# Interface edits in a minibinder against competence protein TfoX

The surface covered by the binder on competence protein TfoX, from Hyphomicrobiales, consisted of strands and loops that presented aromatic and aliphatic side chains alongside arginines and lysines. The binder was a 63-residue design with two helices joined by a loop. All structures and outcomes described here were computed by a structure prediction model, not measured, and real binding may differ.

Target sequence: MDHEHLRDLFAGMPRLSIRRMFGGVGLYSDGVVFALGAFDEIWIKVDAEVQPLFEQAGSRPFRYRGKNRDVQLPYWSLPDAALDDPDEALKWGRLGLAASLRAPKRASKAKRSRKSAPQPA

Starting binder sequence: MNEILEDLIYFLIMALEFAMEFYDSYYEDGDVNEDELEEDLYEFLIYLFQMKMEQLRREAEEQ

Here is the predicted structure of the unmutated complex.
Amino acid sequence: MDHEHLRDLFAGMPRLSIRRMFGGVGLYSDGVVFALGAFDEIWIKVDAEVQPLFEQAGSRPFRYRGKNRDVQLPYWSLPDAALDDPDEALKWGRLGLAASLRAPKRASKAKRSRKSAPQPA
Amino acid sequence: MNEILEDLIYFLIMALEFAMEFYDSYYEDGDVNEDELEEDLYEFLIYLFQMKMEQLRREAEEQ
Repeated sequence: MDHEHLRDLFAGMPRLSIRRMFGGVGLYSDGVVFALGAFDEIWIKVDAEVQPLFEQAGSRPFRYRGKNRDVQLPYWSLPDAALDDPDEALKWGRLGLAASLRAPKRASKAKRSRKSAPQPA
Repeated sequence: MNEILEDLIYFLIMALEFAMEFYDSYYEDGDVNEDELEEDLYEFLIYLFQMKMEQLRREAEEQ
């Protein structure tokens, strides 16, 4: 996935940054991940609140086939209509950002603790 | 610039985030056997590492 294409597509996201990870990239707005570029696809962070919108748009979930069961991760593909439409992509990106902000802030909380840095782990 | 260090840090941060998401999704799917969860999670982490190694191999070939 081309960084310049992703930057153009999601340019409307607040303080967009793109970083390499896992054979692809992570897409961040204000340091909060909202999407991934992997497997020649764009995957948006999803929670139960926004999942029906992705389903209605014909998106598909990212599933990992484990040895003992299949695991559906909380990322859904960017709807095809948005792949070359920055205004559409921005709408889905905002939904992903909101879902990410609603998620339990385990790593985020550890990084932004006021009292002290997280001890272990 | 500490590009290598930053790349490693972000890899580790996201691996942890994915591990936590995997853990949560595993419990959401139904009853959990801890031994099966540990096995599937370990394999998932290996998968993430393999994806990173393939990225690095691909980039080296493009040089």

In the starting model, nonpolar residues from both binder helices gathered around target Phe22, Tyr64 and Leu73, while acidic binder residues met the target loop from Gly66 to Arg69. Each variant was made from, and compared with, the parent sequence, meaning the best design up to that point. All edits were in the binder.

(1) The variant p.Met20Phe + p.Glu59Gln altered a helix 1 methionine that lay against target Arg106 and a helix 2 glutamate that formed a salt bridge with target Arg20. It was predicted to bind worse and was set aside. The model could not place it reliably. Loss of the charge pair may have contributed, although the edits were not tested separately.

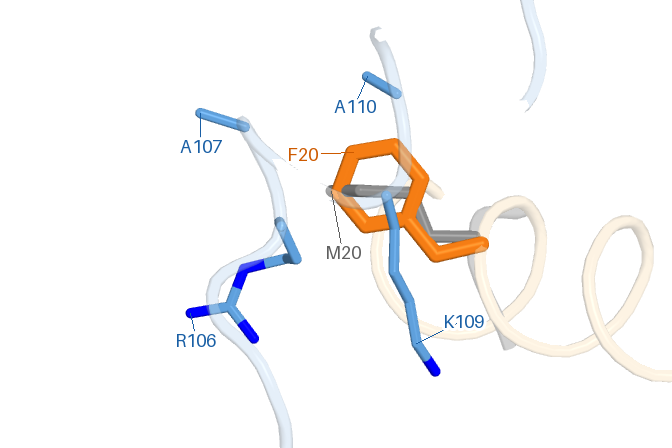
Close-up of p.Met20Phe, with the old side chain in gray, the new one in orange, and target Arg106, Ala107, Lys109 and Ala110 in blue. Here and below, any dashes link polar atoms that lie close in one sampled model; a bond that most other predictions lack is treated as absent in the text.

(2) In p.Glu43Lys + p.Glu59Asp, both edits fell in helix 2, where the Glu43 backbone had hydrogen-bonded to target Tyr64 and Glu59 had paired with target Arg20. The modelled interface deteriorated, and the parent sequence stayed. New contacts could not be assigned. A lysine might be unwelcome near target Lys67, and the shorter aspartate might reach the arginine less easily.

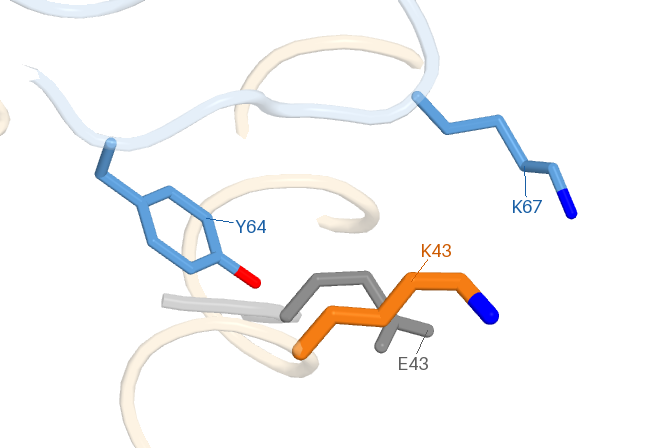
The edit p.Glu43Lys beside target Tyr64 and Lys67.

(3) Two helix 1 acids were replaced in p.Glu21Gln + p.Asp24Leu. Binder Glu21 had formed a salt bridge with target Lys45, packed against Pro74 and Tyr75, and hydrogen-bonded to that tyrosine; binder Asp24 had paired with target Arg106. The edits were expected to reduce affinity and were dropped. No dependable arrangement emerged, plausibly because neutral side chains could not complement these basic residues.

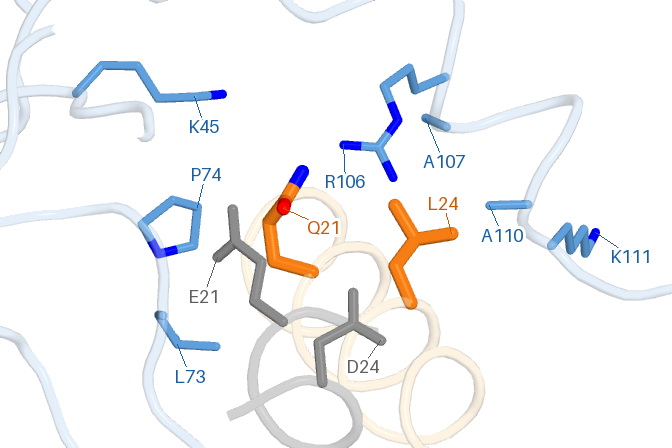
The edits p.Glu21Gln + p.Asp24Leu with target residues including Lys45, Pro74 and Arg106.

(4) The edits p.Phe18Ile + p.Phe22Leu exchanged rings for aliphatic side chains in helix 1. Binder Phe18 had contacted target Phe22, Leu36 and Tyr75, and binder Phe22 had contacted target Tyr64, Val71 and Leu73. Weaker binding was predicted, so the parent sequence was retained. The variant's position was uncertain, but the smaller residues together may have left this hydrophobic surface poorly covered.

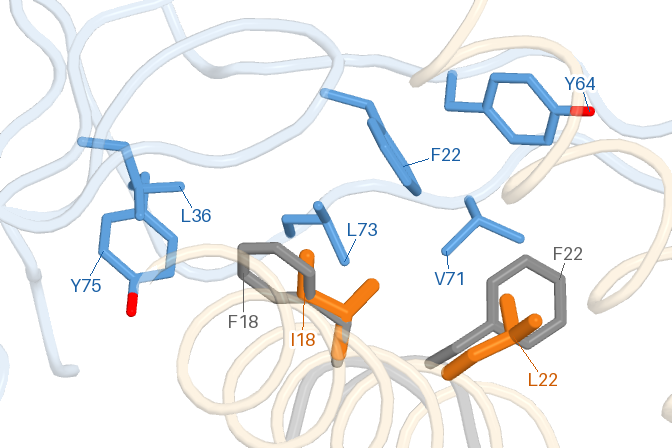
The edits p.Phe18Ile + p.Phe22Leu among target Phe22, Leu36, Tyr64, Val71, Leu73 and Tyr75.

(5) Before p.Met20Tyr + p.Tyr47Met, binder Met20 had rested on target Arg106, and binder Tyr47, in helix 2, on target Phe39 and Tyr64. Predicted binding was essentially unchanged, and the edits were not adopted. Binder Tyr20 still met the arginine, while Met47 kept only the tyrosine contact. Binder Asp29 lost its salt bridge to target Arg69 as binder Asp40 gained a hydrogen bond to that residue's backbone, so gains and losses may have balanced.

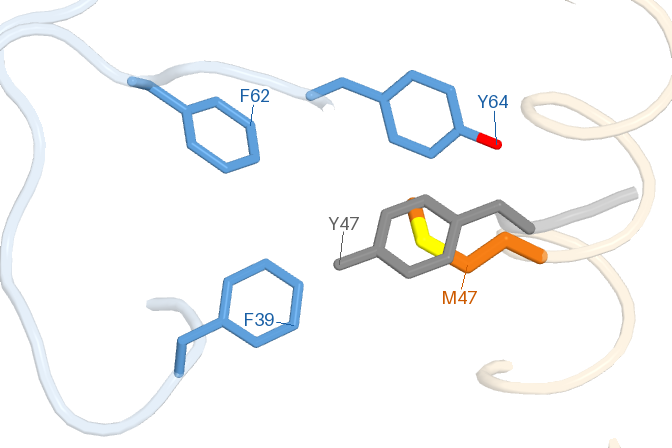
The edit p.Tyr47Met with target Phe39, Phe62 and Tyr64.

(6) The variant p.Ser25Val + p.Asp40Gln changed a polar residue in each helix. Binder Ser25 had hydrogen-bonded to the backbone of target Gln72; binder Asp40 had lain against target Gly66 and hydrogen-bonded to the Lys67 backbone and to Asn68. The variant was predicted to bind more weakly and was discarded. Its contacts were unresolved. Valine lacks serine's hydroxyl, and the longer, neutral glutamine may have suited the target loop less well.

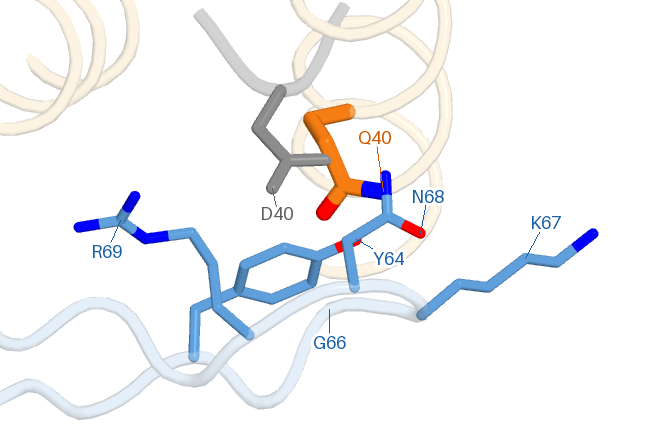
The edit p.Asp40Gln near target Tyr64, Gly66, Lys67, Asn68 and Arg69.

(7) Both helix 2 positions in p.Lys52Arg + p.Glu59Leu had faced target Arg20, with Lys52 placing a like charge nearby and Glu59 forming a salt bridge. The modelled interface deteriorated, leaving the parent sequence in place. No trustworthy complex was obtained. Keeping a positive charge while removing the compensating acid may have increased repulsion.

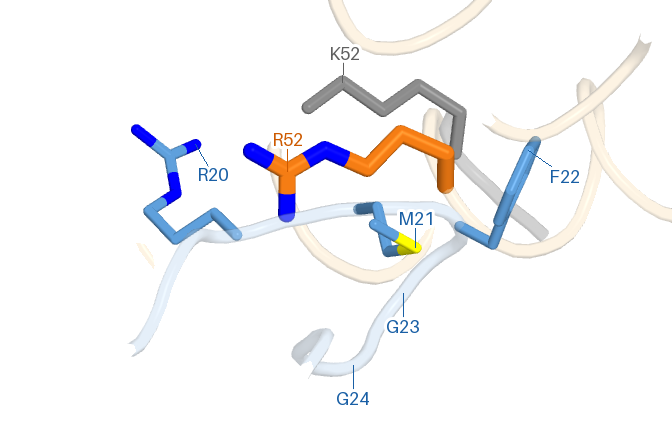
The edit p.Lys52Arg alongside target Arg20 through Gly24.

(8) In p.Phe18Leu + p.Tyr26Met, the replaced phenylalanine had touched target Phe22, Leu36 and Tyr75. The tyrosine, further along helix 1, had packed against target Arg69 and Val71, with its backbone hydrogen-bonded to the arginine. This pair was expected to reduce affinity and was not carried forward. Altered packing was a possible cause, but without a reliable placement the loss could not be traced to either site.

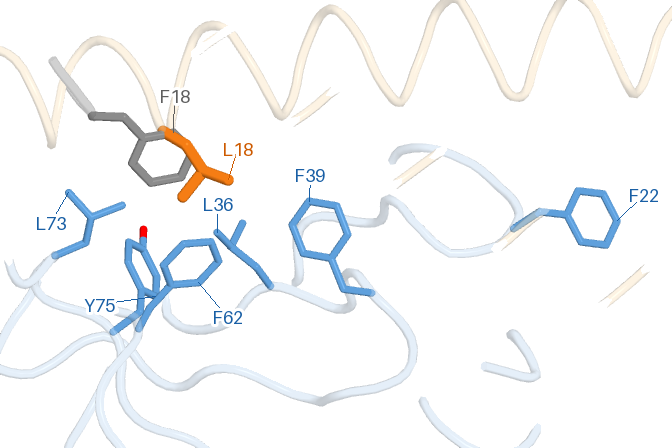
The edit p.Phe18Leu with target residues including Phe22, Leu36 and Tyr75.

(9) The edits p.Phe18Tyr + p.Glu43Ile added a hydroxyl to the ring lying against target Phe22, Leu36 and Tyr75, and replaced the glutamate whose backbone bonded to target Tyr64. Binding was predicted to be worse, and the parent sequence stood. The model settled on no clear binding mode. Either a polar group in nonpolar surroundings or the loss of an acid near the basic target loop could have been costly.

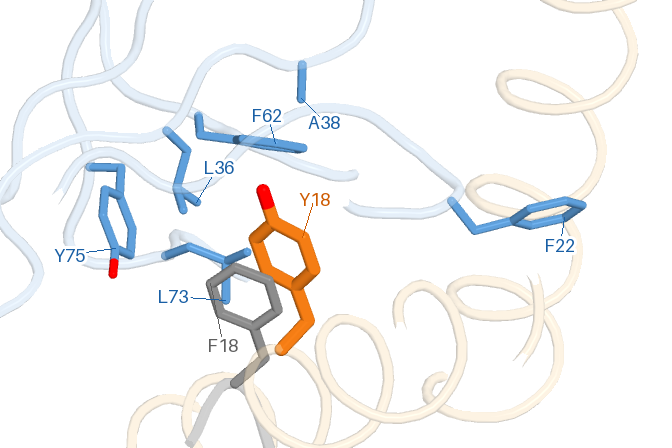
The edit p.Phe18Tyr with target residues including Phe22, Leu36, Ala38 and Tyr75.

(10) The variant p.Met14Val + p.Gln55Ser shortened a side chain in each helix. Binder Met14 had packed against target Met21, Phe22 and Val33, and binder Gln55 had touched target Gly23 and hydrogen-bonded to its backbone. Predicted to bind more weakly, the variant was set aside. Its geometry remained uncertain, although the shorter residues may have fallen short of their partners.

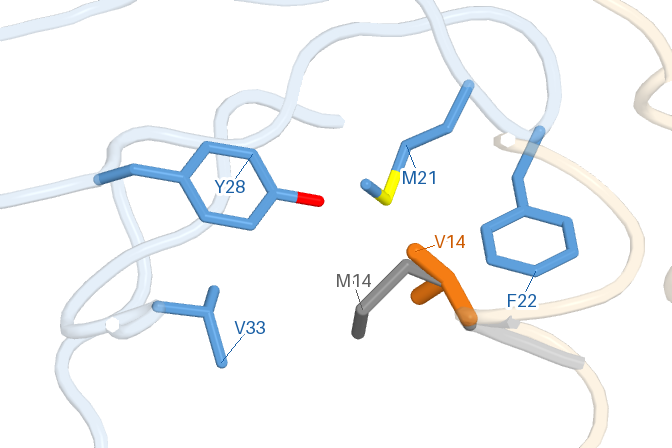
The edit p.Met14Val beside target Met21, Phe22, Tyr28 and Val33.

(11) The pair p.Phe18Leu + p.Lys52Gln replaced the ring contacting target Phe22, Leu36 and Tyr75 and the lysine close to target Arg20. The variant was predicted to bind far better and became the parent sequence. Binder Leu18 packed against target Phe22 and Tyr75, and binder Gln52 hydrogen-bonded to the backbone of target Phe22. Binder Asp7, Tyr10 and Met14 gained contacts with target Arg19, Tyr28 and Leu36, respectively, while binder Met51 lost touch with target Phe39. Exchanging charge repulsion for a hydrogen bond offered a plausible explanation, particularly as Leu18 had also appeared in variant 8, but neither edit was tested alone.

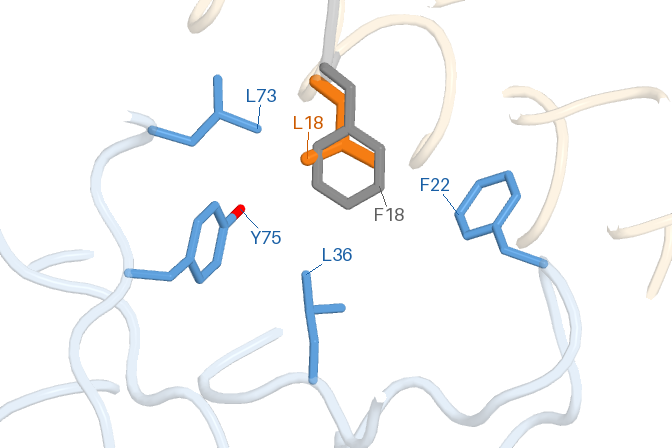
The edit p.Phe18Leu among target Phe22, Leu36, Leu73 and Tyr75.

(12) In p.Glu6Trp + p.Glu21Thr, the first helix 1 glutamate had formed a salt bridge with target Arg19, and the second had engaged target Lys45, Pro74 and Tyr75. The modelled interface deteriorated sharply, and the edits were dropped. Binder Trp6 only grazed the arginine, while Thr21 touched target Leu73 and Pro74 without the former salt bridge or hydrogen bond. Binder Phe22, Ser25 and Tyr26 also lost contacts, suggesting that the disturbance spread along the helix.

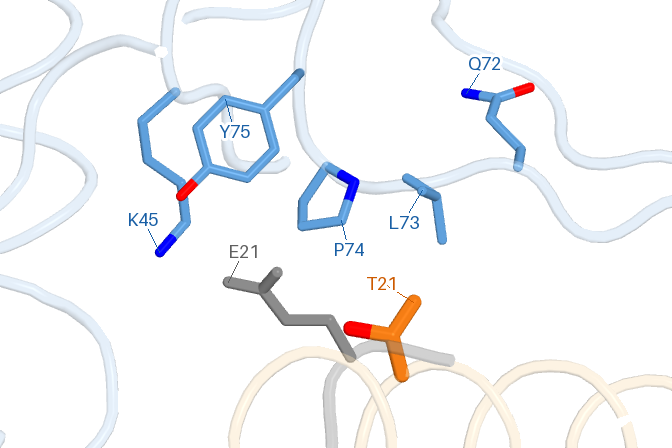
The edit p.Glu21Thr with target Lys45 and Gln72 through Tyr75.

(13) The edits p.Tyr10Leu + p.Glu17Asp affected a helix 1 tyrosine lying against target Arg19 and Tyr28 and a glutamate in marginal contact with target Val33 and Lys105. They were expected to reduce affinity, so the parent sequence was kept. Binder Leu10 retained only the arginine contact, Asp17 formed a salt bridge with target Arg106, and binder Gln55 lost its packing against target Met21. The added charge pair apparently did not make up for the lost packing.

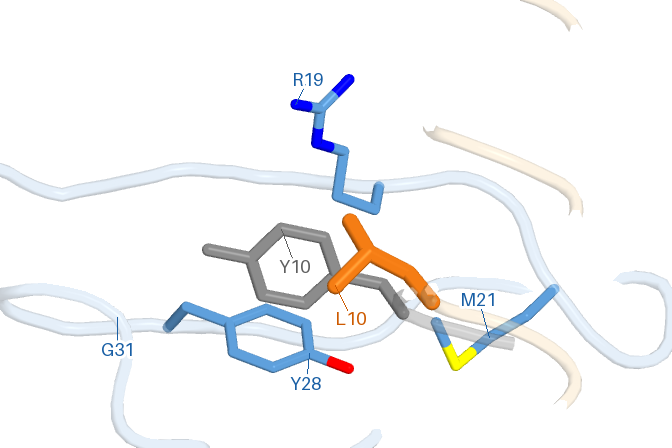
The edit p.Tyr10Leu near target Arg19, Met21, Tyr28 and Gly31.

(14) The variant p.Gly30Tyr + p.Val32Gln altered the binder loop, where both original residues had only brushed target Arg69. It was predicted to bind far worse and was discarded. No reliable placement resulted, and the sparse original contacts did not explain the effect. The turn between the helices may have depended on glycine's flexibility or on valine's packing within the binder.

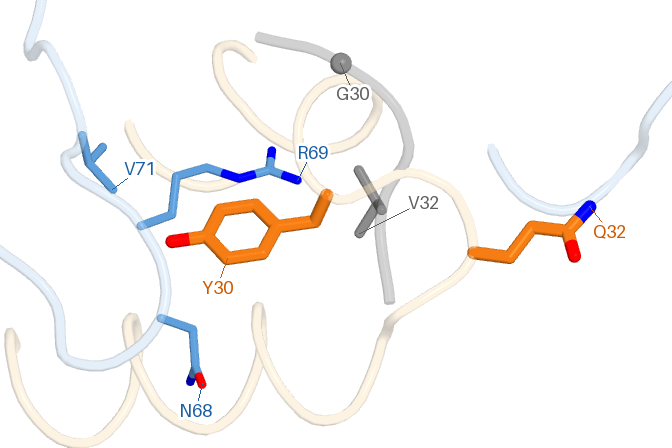
The edits p.Gly30Tyr + p.Val32Gln beside target Asn68, Arg69 and Val71.

(15) Before p.Asp29Gln + p.Tyr47Met, binder Asp29, at the end of helix 1, had scarcely reached target Arg69 and Asp70, and binder Tyr47 had rested on target Tyr64. The modelled interface improved, and this variant became the parent sequence. Binder Gln29 hydrogen-bonded to the backbone of target Asp70, while binder Met47 kept the tyrosine contact. The backbones of binder Gly30 and Phe44 gained hydrogen bonds to target Arg69 and Tyr64, respectively, and binder Met51 regained target Phe39, although binder Ala15 and Asp40 gave up some contact. A longer, neutral amide may have suited the approach to an acidic residue, but its contribution was not isolated.

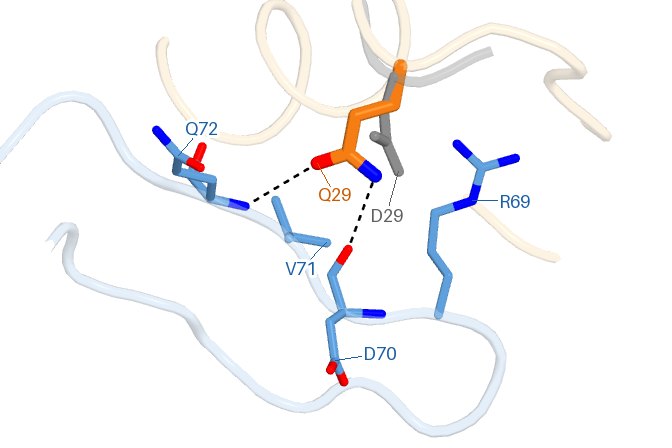
The edit p.Asp29Gln with target Arg69, Asp70, Val71 and Gln72.

(16) In p.Glu3Asn + p.Glu36Asp, the first glutamate had made no persistent target contact, while the second, in helix 2, had touched target Asn68 and bonded to it through the binder backbone. Expected affinity stayed about level, and the parent sequence remained. Binder Asn3 stayed free, Asp36 preserved the old interactions, and Ala15 regained contact with target Phe22. A backbone hydrogen bond presumably depended little on side-chain length.

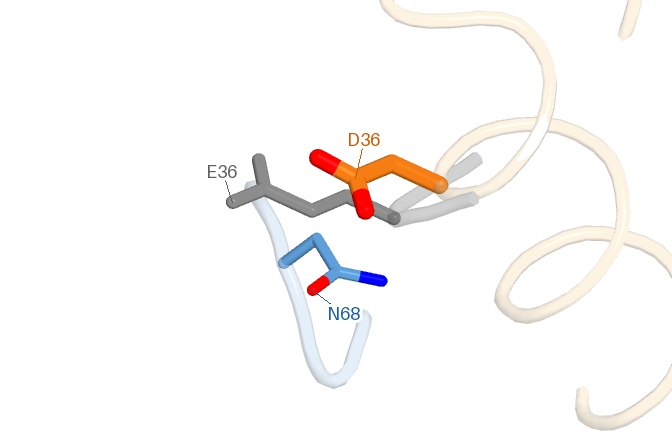
The edit p.Glu36Asp next to target Asn68.

(17) The pair p.Met14Leu + p.Met51Gln replaced a methionine in each helix. The first had contacted target Met21, Phe22, Val33 and Leu36, and the second target Phe22 and Phe39. Weaker binding was predicted, and neither edit was kept. Binder Leu14 no longer reached target Leu36, nor binder Gln51 target Phe39. Binder Gln55 gained a hydrogen bond to the target Gly24 backbone, but binder Phe44 lost its bond to target Tyr64. Long, flexible, nonpolar side chains probably filled this region better.

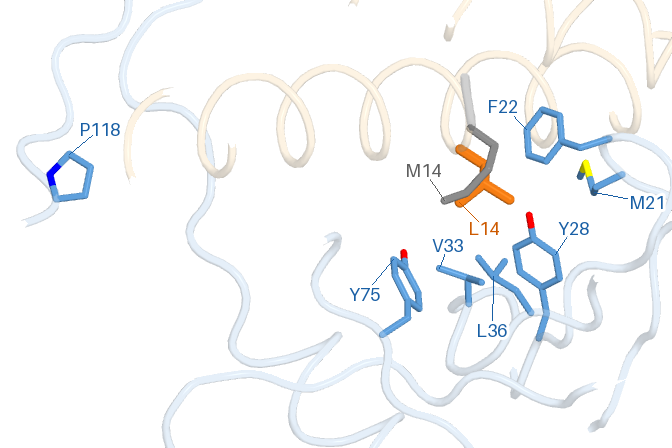
The edit p.Met14Leu with target residues including Met21, Phe22, Val33 and Leu36.

(18) The variant p.Phe22Val + p.Gln29Asp changed the binder ring lying against target Tyr64, Val71 and Leu73 and the glutamine bonded to the backbone of target Asp70. It was expected to reduce affinity greatly and was not adopted. Binder Val22 reached only target Val71, and binder Asp29 paired with target Arg69. Although binder Ser25 and Asp40 gained contacts, Glu21 lost its hold on target Lys45 and Tyr75. The ring may have helped seat its neighbour, though either edit could have contributed.

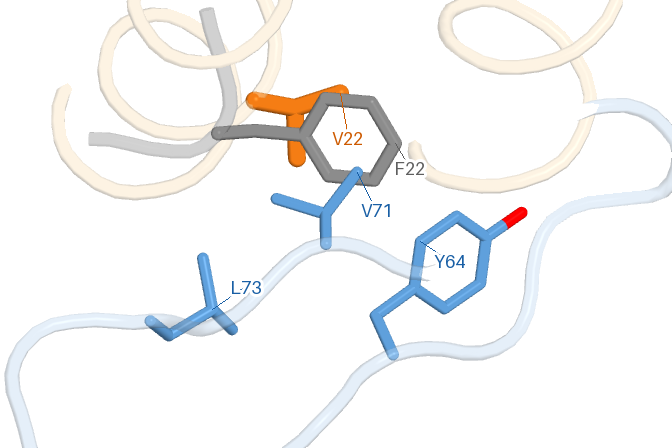
The edit p.Phe22Val with target Tyr64, Val71 and Leu73.

The best design overall was variant 15, which carried p.Phe18Leu + p.Asp29Gln + p.Tyr47Met + p.Lys52Gln. Its interface was modelled with confidence, and it was predicted to bind far more tightly than the starting design.

Final binder sequence: MNEILEDLIYFLIMALELAMEFYDSYYEQGDVNEDELEEDLYEFLIMLFQMQMEQLRREAEEQ

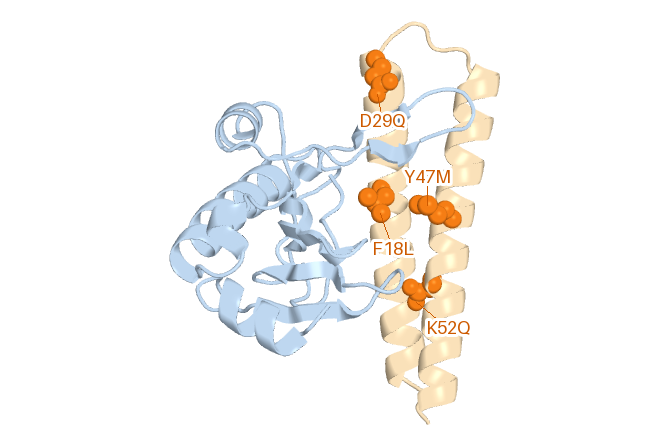
The whole final complex, with the target in pale blue, the binder in pale orange, and side chains that differ from the start as orange spheres.

Because edits came in pairs, preferences at single positions remained inferences. The predictions favored nonpolar cover around target Phe22, supplied by binder Phe11, Met14, Leu18, Leu48 and Met51. They also favored binder Phe22 and Phe44 against target Tyr64 and Leu73, Met47 beside that tyrosine, and binder Tyr10 and Tyr26 against target Arg19 and Arg69, respectively. Acids at binder positions 6, 7, 21, 39 and 59 complemented the target's basic residues, while binder Ser25, Gln29, Asp40, Gln52 and Gln55 hydrogen-bonded to its backbone. The predictions disfavored variants that kept a positive charge at binder position 52, removed the glutamate at 21 or 59, shortened the packing residues at 10, 14 or 22, or replaced loop residues Gly30 and Val32 together.